# Designing a nanobody against a glutaredoxin family protein

The target is a glutaredoxin family protein from *Caballeronia glathei*.

Target sequence: MMASAPLKLYGRAWCHLCDDLRAGLEPIAAEFGVGIEWIDIDSDADPALVARYDERVPVLVLDGVELCHYHLDAPRVRAALNARATSS

Starting nanobody, numbered sequentially along the chain: QVQLVESGGGLVQPGGSLRLSCAASGFTVSNADLYWVRQAPGKGPEWLSHMRSGSGSTKYTDSVKGRFTISRDNAKNTLYLQMNSLKPDDTAVYYCVADVMLGTYRRYWGQGTQVTVSS

Predicted complex (target, then binder):
């Protein structure tokens, strides 16, 4: 059970790049015991998400900081998760 | 400028077949993720099929698997949906959709074509 904030993955349904990034992210998230929060930008809940992310998805964010978009940057994700784990 | 134009819809009896076409311009179909989506009256959009950019590998939702076939013709820059064994429940507006990387990754929709399956 994790108390730390999850990785946020902004994407859309039936999105190939989104699926590929998530698949690569899952083992890294599991290694660090961190959850992944999937956020569908096309939902009716927040139209500002489309304005912000429409041409940028998939976008991966940790603690308000964008780590990568379109393609997984595994070294940067690991570095960010390591830095958070050692500083708490 | 990217454009998708569907055609081939119409009225067909149950058990019949139709082939939908989606003529693309402004991008090369082999370089895009391509989809067929339908929307029946009073329902939300249903994503039916996907053809992956490059490889052309395909995926189908369970409701159409075995009856519908997505394909593309790179020489004509056109996407197709072959629909066989049509049922009244297949009645909908059918849209072709493309995810295209032209500087940024954008999703484009056609205007749709009506398919009506009725006896």
């Amino acid at each position: 059970m994790m108390a730390s904030a999850p990785l946020k993955l902004y994407g859309r349904a039936w999105c190939h790049l989104c699926d590929d990034l998530r698949a690569g992210l899952e083992p890294i998230a599991a290694e660090f015991g961190v959850g992944i929060e999937w956020i569908d930008i096309d939902s009716d809940a927040d139209p500002a998400l489309v304005a912000r992310y429409d041409e940028r998805v998939p976008v991966l964010v940790l603690d308000g900081v964008e780590l990568c978009h379109y393609h997984l940057d595994a070294p940067r994700v690991r570095a960010a998760l390591n830095a958070r784990a050692t500083s708490s | 400028q990217v454009q998708l134009v569907e055609s081939g819809g119409g009225l067909v009896q149950p058990g019949g077949s139709l082939r939908l076409s989606c003529a693309a311009s402004g991008f090369t179909v082999s370089n895009a993720d391509l989809y067929w989506v339908r929307q029946a009256p009073g329902k939300g959009p249903e994503w039916l099929s996907h053809m992956r950019s490059g490889s052309g590998s395909t995926k189908y939702t369970d409701s159409v698997k075995g009856r519908f076939t997505i394909s593309r013709d790179n020489a004509k820059n056109t996407l197709y949906l072959q629909m066989n064994s049509l049922k009244p429940d297949d009645t909908a507006v059918y849209y072709c959709v493309a995810d295209v990387m032209l500087g940024t990754y954008r999703r484009y929709w056609g205007q749709g074509t009506q398919v009506t399956v009725s006896s």

All structures and binding outcomes here are predicted from models of the complex, not measured.

## 1. Y35W

With Y35W in CDR1, the modelled interface is about as good as before. The tyrosine lies against target W14 and hydrogen-bonds to its backbone, whereas tryptophan keeps only the packing. Binder D33 also loses its hydrogen bond to target H16, and binder K59 its contact with W14. These losses carry no evident cost, but the starting design remains the incumbent, the best design so far.

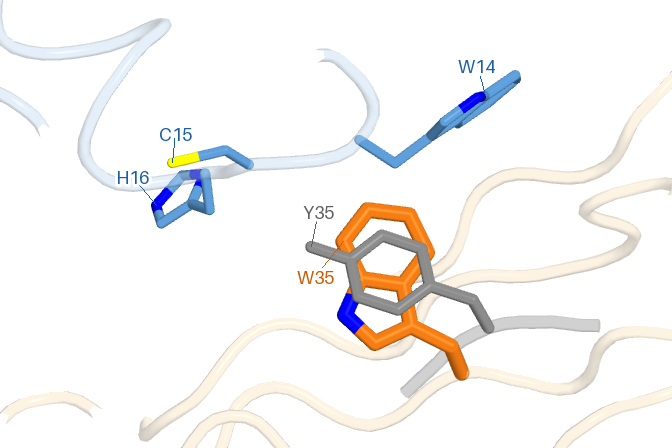
Y35W near target W14, C15 and H16, with the old side chain in gray, the new one in orange and target residues in blue. The close-ups each come from a single predicted structure, whose polar contacts are dashed; the discussion ignores those that don't recur across predictions.

## 2. Y105N

The CDR3 substitution Y105N leaves the modelled interface essentially unchanged. Like tyrosine, asparagine contacts target L17 and Y70 and bonds to Y70 through its own backbone. It adds hydrogen bonds to the backbones of target E55 and V57, while binder R107 loses one to target A13. Gains and losses may cancel, and the incumbent stays.

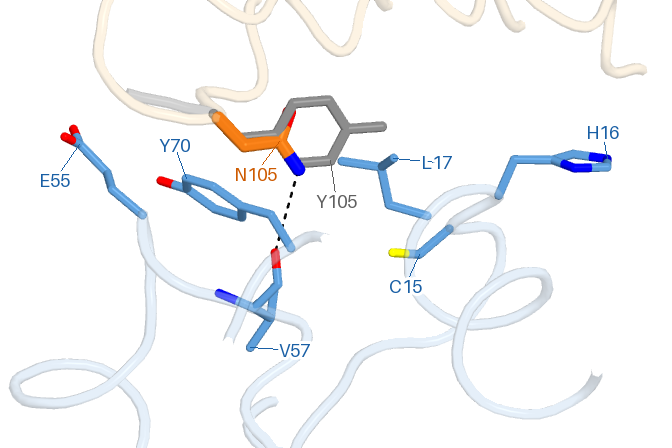
Y105N among target L17, E55, V57 and Y70.

## 3. R52L and Y105H

When R52L in CDR2 is combined with Y105H, the modelled interface improves. L52 still rests against target H16 but gives up the arginine's salt bridge with target D20, and binder D33 loses its bond to H16. H105 preserves the tyrosine's contacts with target L17 and Y70 and adds a hydrogen bond to the backbone of target V57.

A ring that both packs and bonds plausibly suits this site, although asparagine reached V57 without benefit. Neither substitution can be credited alone, and both enter the new incumbent.

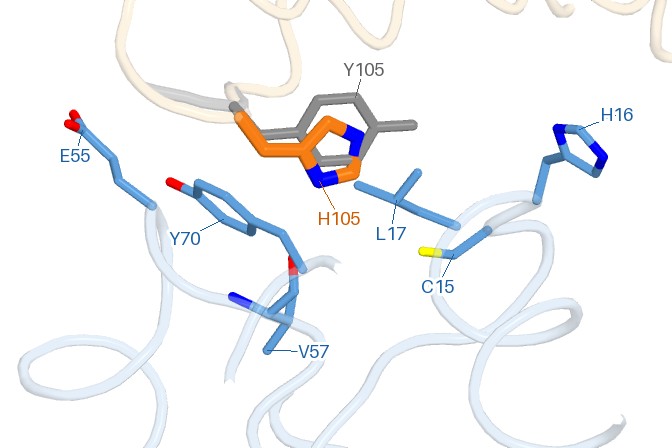
Y105H among target L17, E55, V57 and Y70.

## 4. R107M

R107M, in CDR3, makes the modelled interface deteriorate sharply. The arginine lies along target R12, despite their like charges, and hydrogen-bonds to the backbone of target A13 and W14. With methionine, the binder cannot be placed reliably. Its side chain is long but cannot donate hydrogen bonds, which suggests that those bonds matter more than relief from repulsion. The incumbent keeps R107.

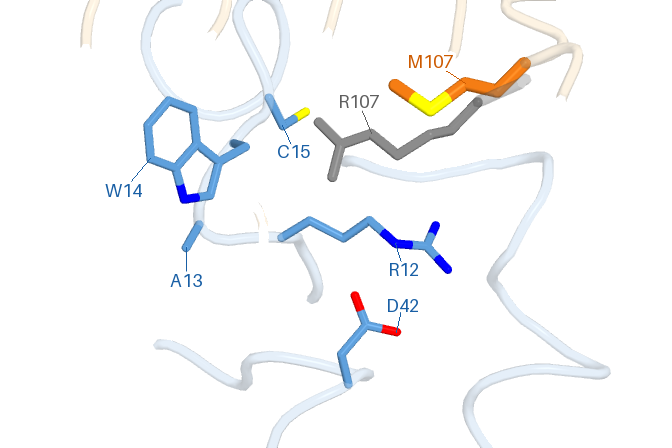
R107M beside target R12, A13, W14 and C15.

## 5. Y35R

The modelled interface holds steady with Y35R. Arginine reproduces both the tyrosine's packing against target W14 and its hydrogen bond to that residue's backbone. Quite different side chains can apparently do the same job here, and Y35 stays.

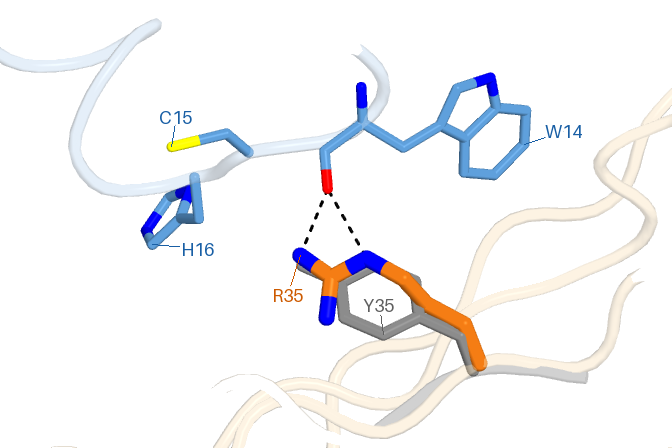
Y35R near target W14, C15 and H16.

## 6. M101V and T104W

Under the CDR3 pair M101V and T104W, the modelled interface deteriorates. In the incumbent, M101 touches target Y70 and T104 hydrogen-bonds to target E55, but the variant has no dependable binding geometry. Valine may be too short, or tryptophan too bulky. The effects cannot be separated, and neither substitution is kept.

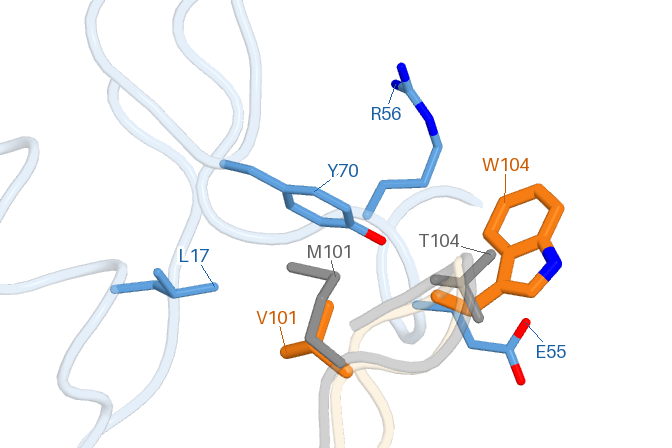
T104W and M101V with target L17, E55, R56 and Y70.

## 7. H105M and R107W

Combining H105M with R107W brings a large deterioration in the modelled interface. No trustworthy arrangement of the complex emerges. Methionine cannot make the histidine's side-chain bond to target V57, and tryptophan is ill-equipped to repeat the arginine's bonding to target A13 and W14. Variant 4 suggests that losing R107 could suffice, so little is learned about M105. The incumbent stands.

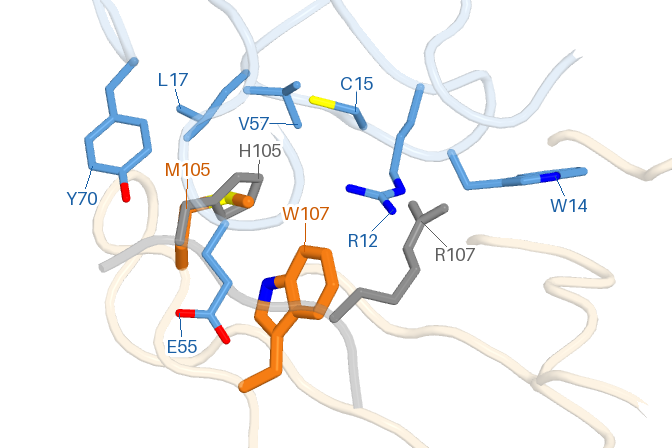
H105M and R107W with target R12, W14, L17, V57 and Y70.

## 8. R107Y

With R107Y alone, the modelled interface deteriorates severely. The binder's position is again uncertain. Tyrosine has a hydroxyl donor, but its rigid ring probably cannot mimic the flexible arginine, whose guanidinium group can serve neighbouring backbone carbonyls at target A13 and W14. R107 is retained.

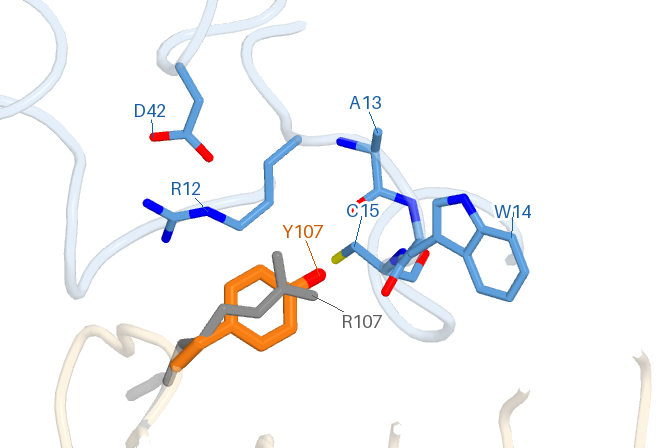
R107Y near target R12, A13, W14 and C15, with the variant laid onto the earlier design's pose.

## 9. L52P and R106G

A steep deterioration of the modelled interface follows L52P with R106G. In the incumbent, L52 meets target H16, and R106 in CDR3 lies against target E55 and forms a salt bridge with it. The variant yields no credible complex. Glycine removes the charge and may loosen CDR3, while proline may distort CDR2. Either could be responsible, and both are discarded.

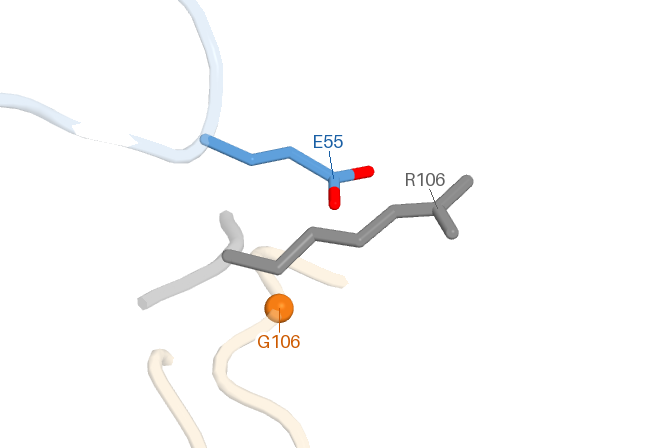
R106G beside target E55.

## 10. N31D

The modelled interface improves with N31D in CDR1. Neither asparagine nor aspartate makes a persistent contact with the target, so the contacts do not explain the gain. An effect on loop shape or overall charge is conceivable. D31 joins the incumbent.

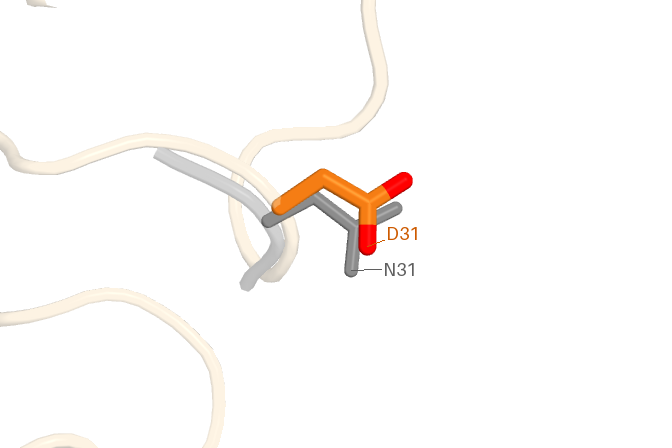
N31D, with no target residue close enough to be drawn.

## 11. D33N

D33N, also in CDR1, causes the modelled interface to deteriorate greatly. The aspartate only grazes target H16, yet with asparagine the model cannot settle on a placement. So faint a contact does not account for the result, and D33 stays.

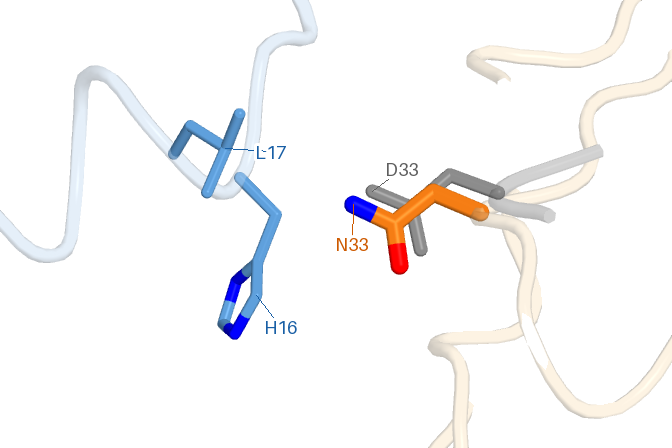
D33N near target H16 and L17.

## 12. Y35M

With Y35M, the modelled interface improves greatly. Methionine keeps the packing against target W14 and gives up the tyrosine's hydrogen bond to its backbone. That bond is evidently dispensable, but its loss hardly explains the gain, since tryptophan lost it too.

A slim, flexible, nonpolar side chain may fit against the indole of W14 better than a large ring or a charged arginine, although those were tested in earlier backgrounds. This variant becomes the incumbent.

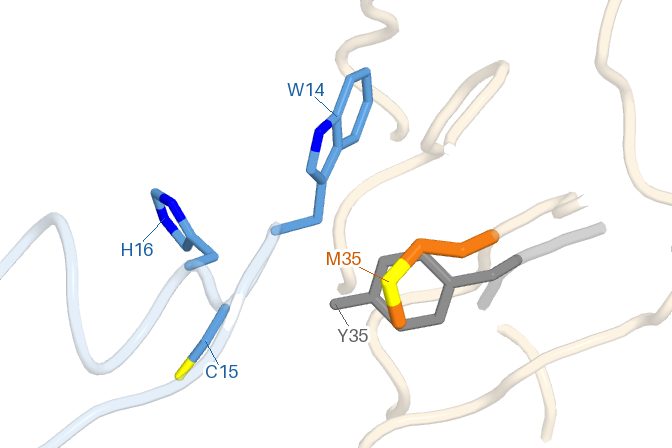
Y35M near target W14, C15 and H16.

## 13. D99E

The modelled interface deteriorates markedly under D99E in CDR3. Aspartate just brushes target W14 and C15, whereas glutamate reaches further and presses against C15. The charge is unchanged, so the extra length may crowd this target loop or disturb CDR3. Closer contact need not be better contact, and D99 is kept.

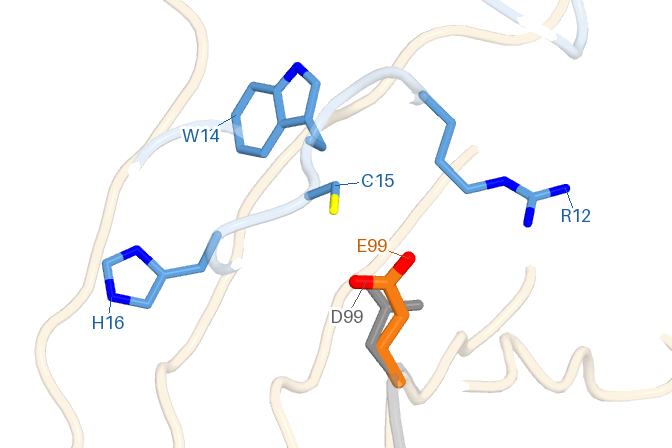
D99E with target R12, W14, C15 and H16.

## 14. D33N and T104V

Together, D33N and T104V leave the modelled interface at about the same level. D33 has marginal contact with target H16 and L17, and N33 with H16 alone. Valine, similar in shape to threonine, replaces the hydrogen bond to target E55 with simple packing.

The contrast with variant 11 shows that the effect of D33N depends on context. Either M35, now present, or V104 might offset it. The incumbent is unchanged.

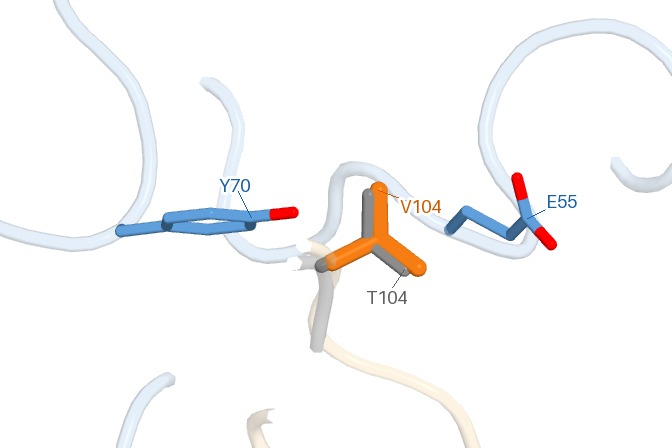
T104V near target E55 and Y70.

## 15. K59S

On making K59S in CDR2, the modelled interface deteriorates. Lysine lies against target W14, which the short serine scarcely reaches. A long aliphatic chain ending in a positive charge suits an aromatic ring, and losing that cover is the likely cost. K59 remains.

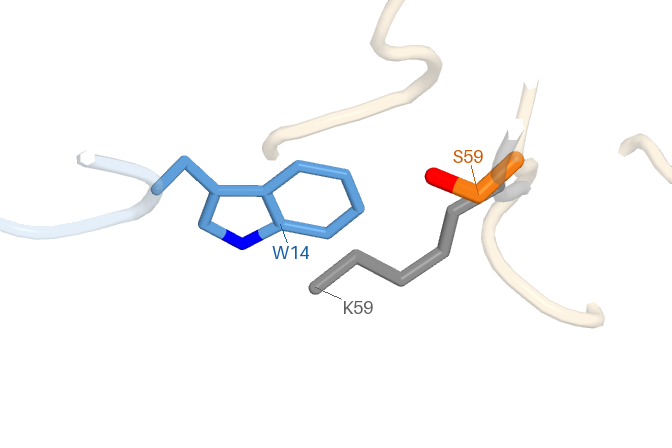
K59S beside target W14.

## 16. R106A

R106A produces a large deterioration in the modelled interface. Alanine still touches target E55 but cannot form the salt bridge, and a new backbone-to-backbone hydrogen bond between binder H105 and E55 does not compensate. This single substitution points to the charge pairing as important, in keeping with variant 9. The incumbent retains R106.

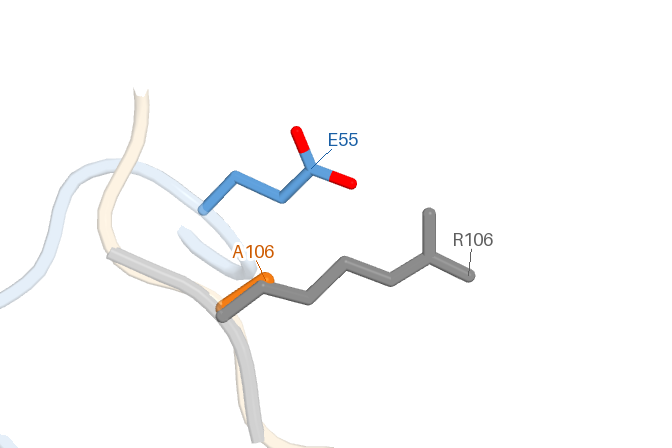
R106A beside target E55.

## 17. L52Q

For L52Q, the modelled interface neither improves nor deteriorates appreciably. Glutamine keeps the leucine's packing against target H16 and adds a hydrogen bond to it, while binder D33 and H50 also settle against H16. The new bond may merely replace one with water. L52 stays.

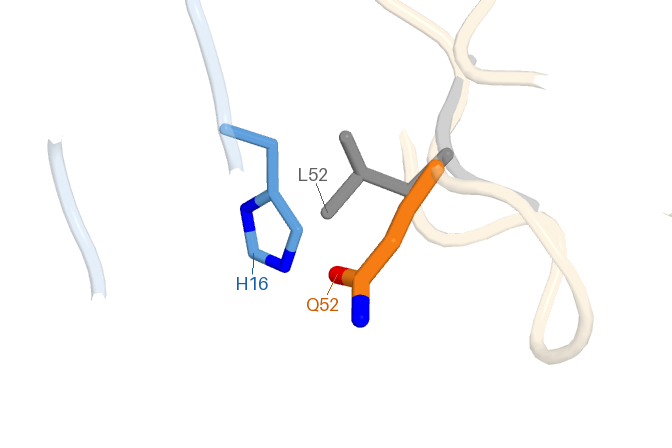
L52Q beside target H16.

## 18. M101V and T104H

The modelled interface deteriorates when M101V accompanies T104H. Valine loses the methionine's steady contact with target Y70, and histidine touches target E55 without the threonine's hydrogen bond. Variant 14 tolerated the loss of that bond, and variant 6 also carried M101V, so suspicion falls on the shortened residue 101. However, both M101V variants also enlarge residue 104, leaving the cause open. Neither substitution is adopted.

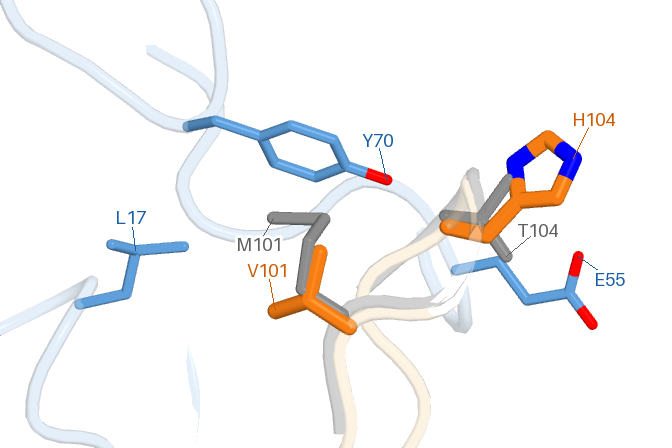
T104H and M101V with target L17, E55 and Y70.

## 19. D99L

With D99L, the modelled interface deteriorates drastically. The aspartate's light contact with target W14 and C15 gives way to a complex that cannot be modelled with confidence. Since glutamate also fares badly, the site seems to need a side chain that is both short and polar, perhaps to support CDR3. D99 stays.

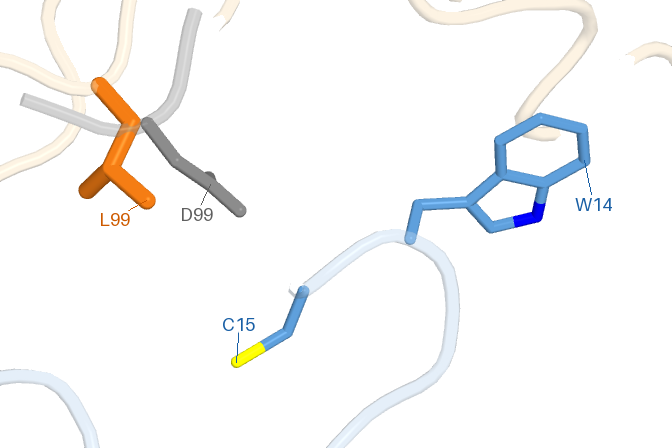
D99L near target W14 and C15.

## The final design

The best design overall is variant 12, carrying N31D, Y35M, R52L and Y105H. Its interface is modelled with confidence and is predicted to be far better than that of the starting nanobody.

Final sequence: QVQLVESGGGLVQPGGSLRLSCAASGFTVSDADLMWVRQAPGKGPEWLSHMLSGSGSTKYTDSVKGRFTISRDNAKNTLYLQMNSLKPDDTAVYYCVADVMLGTHRRYWGQGTQVTVSS

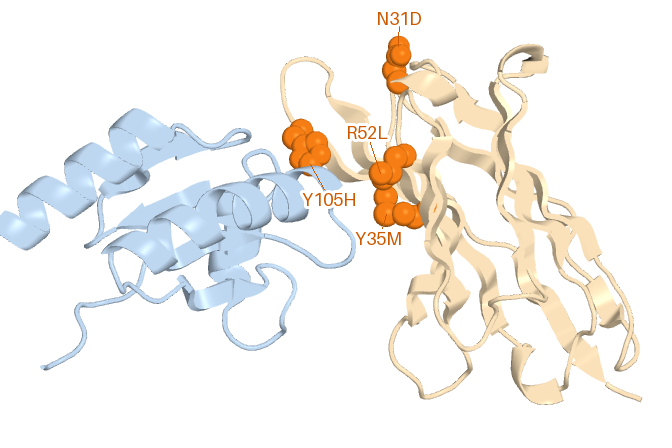
The whole final complex, with the target in pale blue, the binder in pale orange and the side chains that differ from the start as orange spheres.

## What this target wants from a binder

The predictions favor enclosing target W14 with binder M35, W47, H50 and K59. Flexible, nonpolar methionine does best among the residues tried at 35, and long lysine outperforms serine at 59.

They also favor arginine at binder positions 106 and 107. R106 pairs with target E55, while R107 bonds to the backbone of target A13 and W14 and is worth keeping despite the nearby target R12.

Around target L17, V57 and Y70, the models support a residue at 105 that packs and hydrogen-bonds, such as histidine, and more tentatively the reach of methionine at 101. Binder position 52 accepts leucine or glutamine against target H16, and 104 appears to tolerate threonine or valine beside E55. Aspartate is preferred at 31, for reasons the contacts do not reveal, and is the safer choice at 33.

The predictions argue against replacing either CDR3 arginine, making D99 longer or hydrophobic, shortening K59, or pairing valine at 101 with a bulky residue at 104.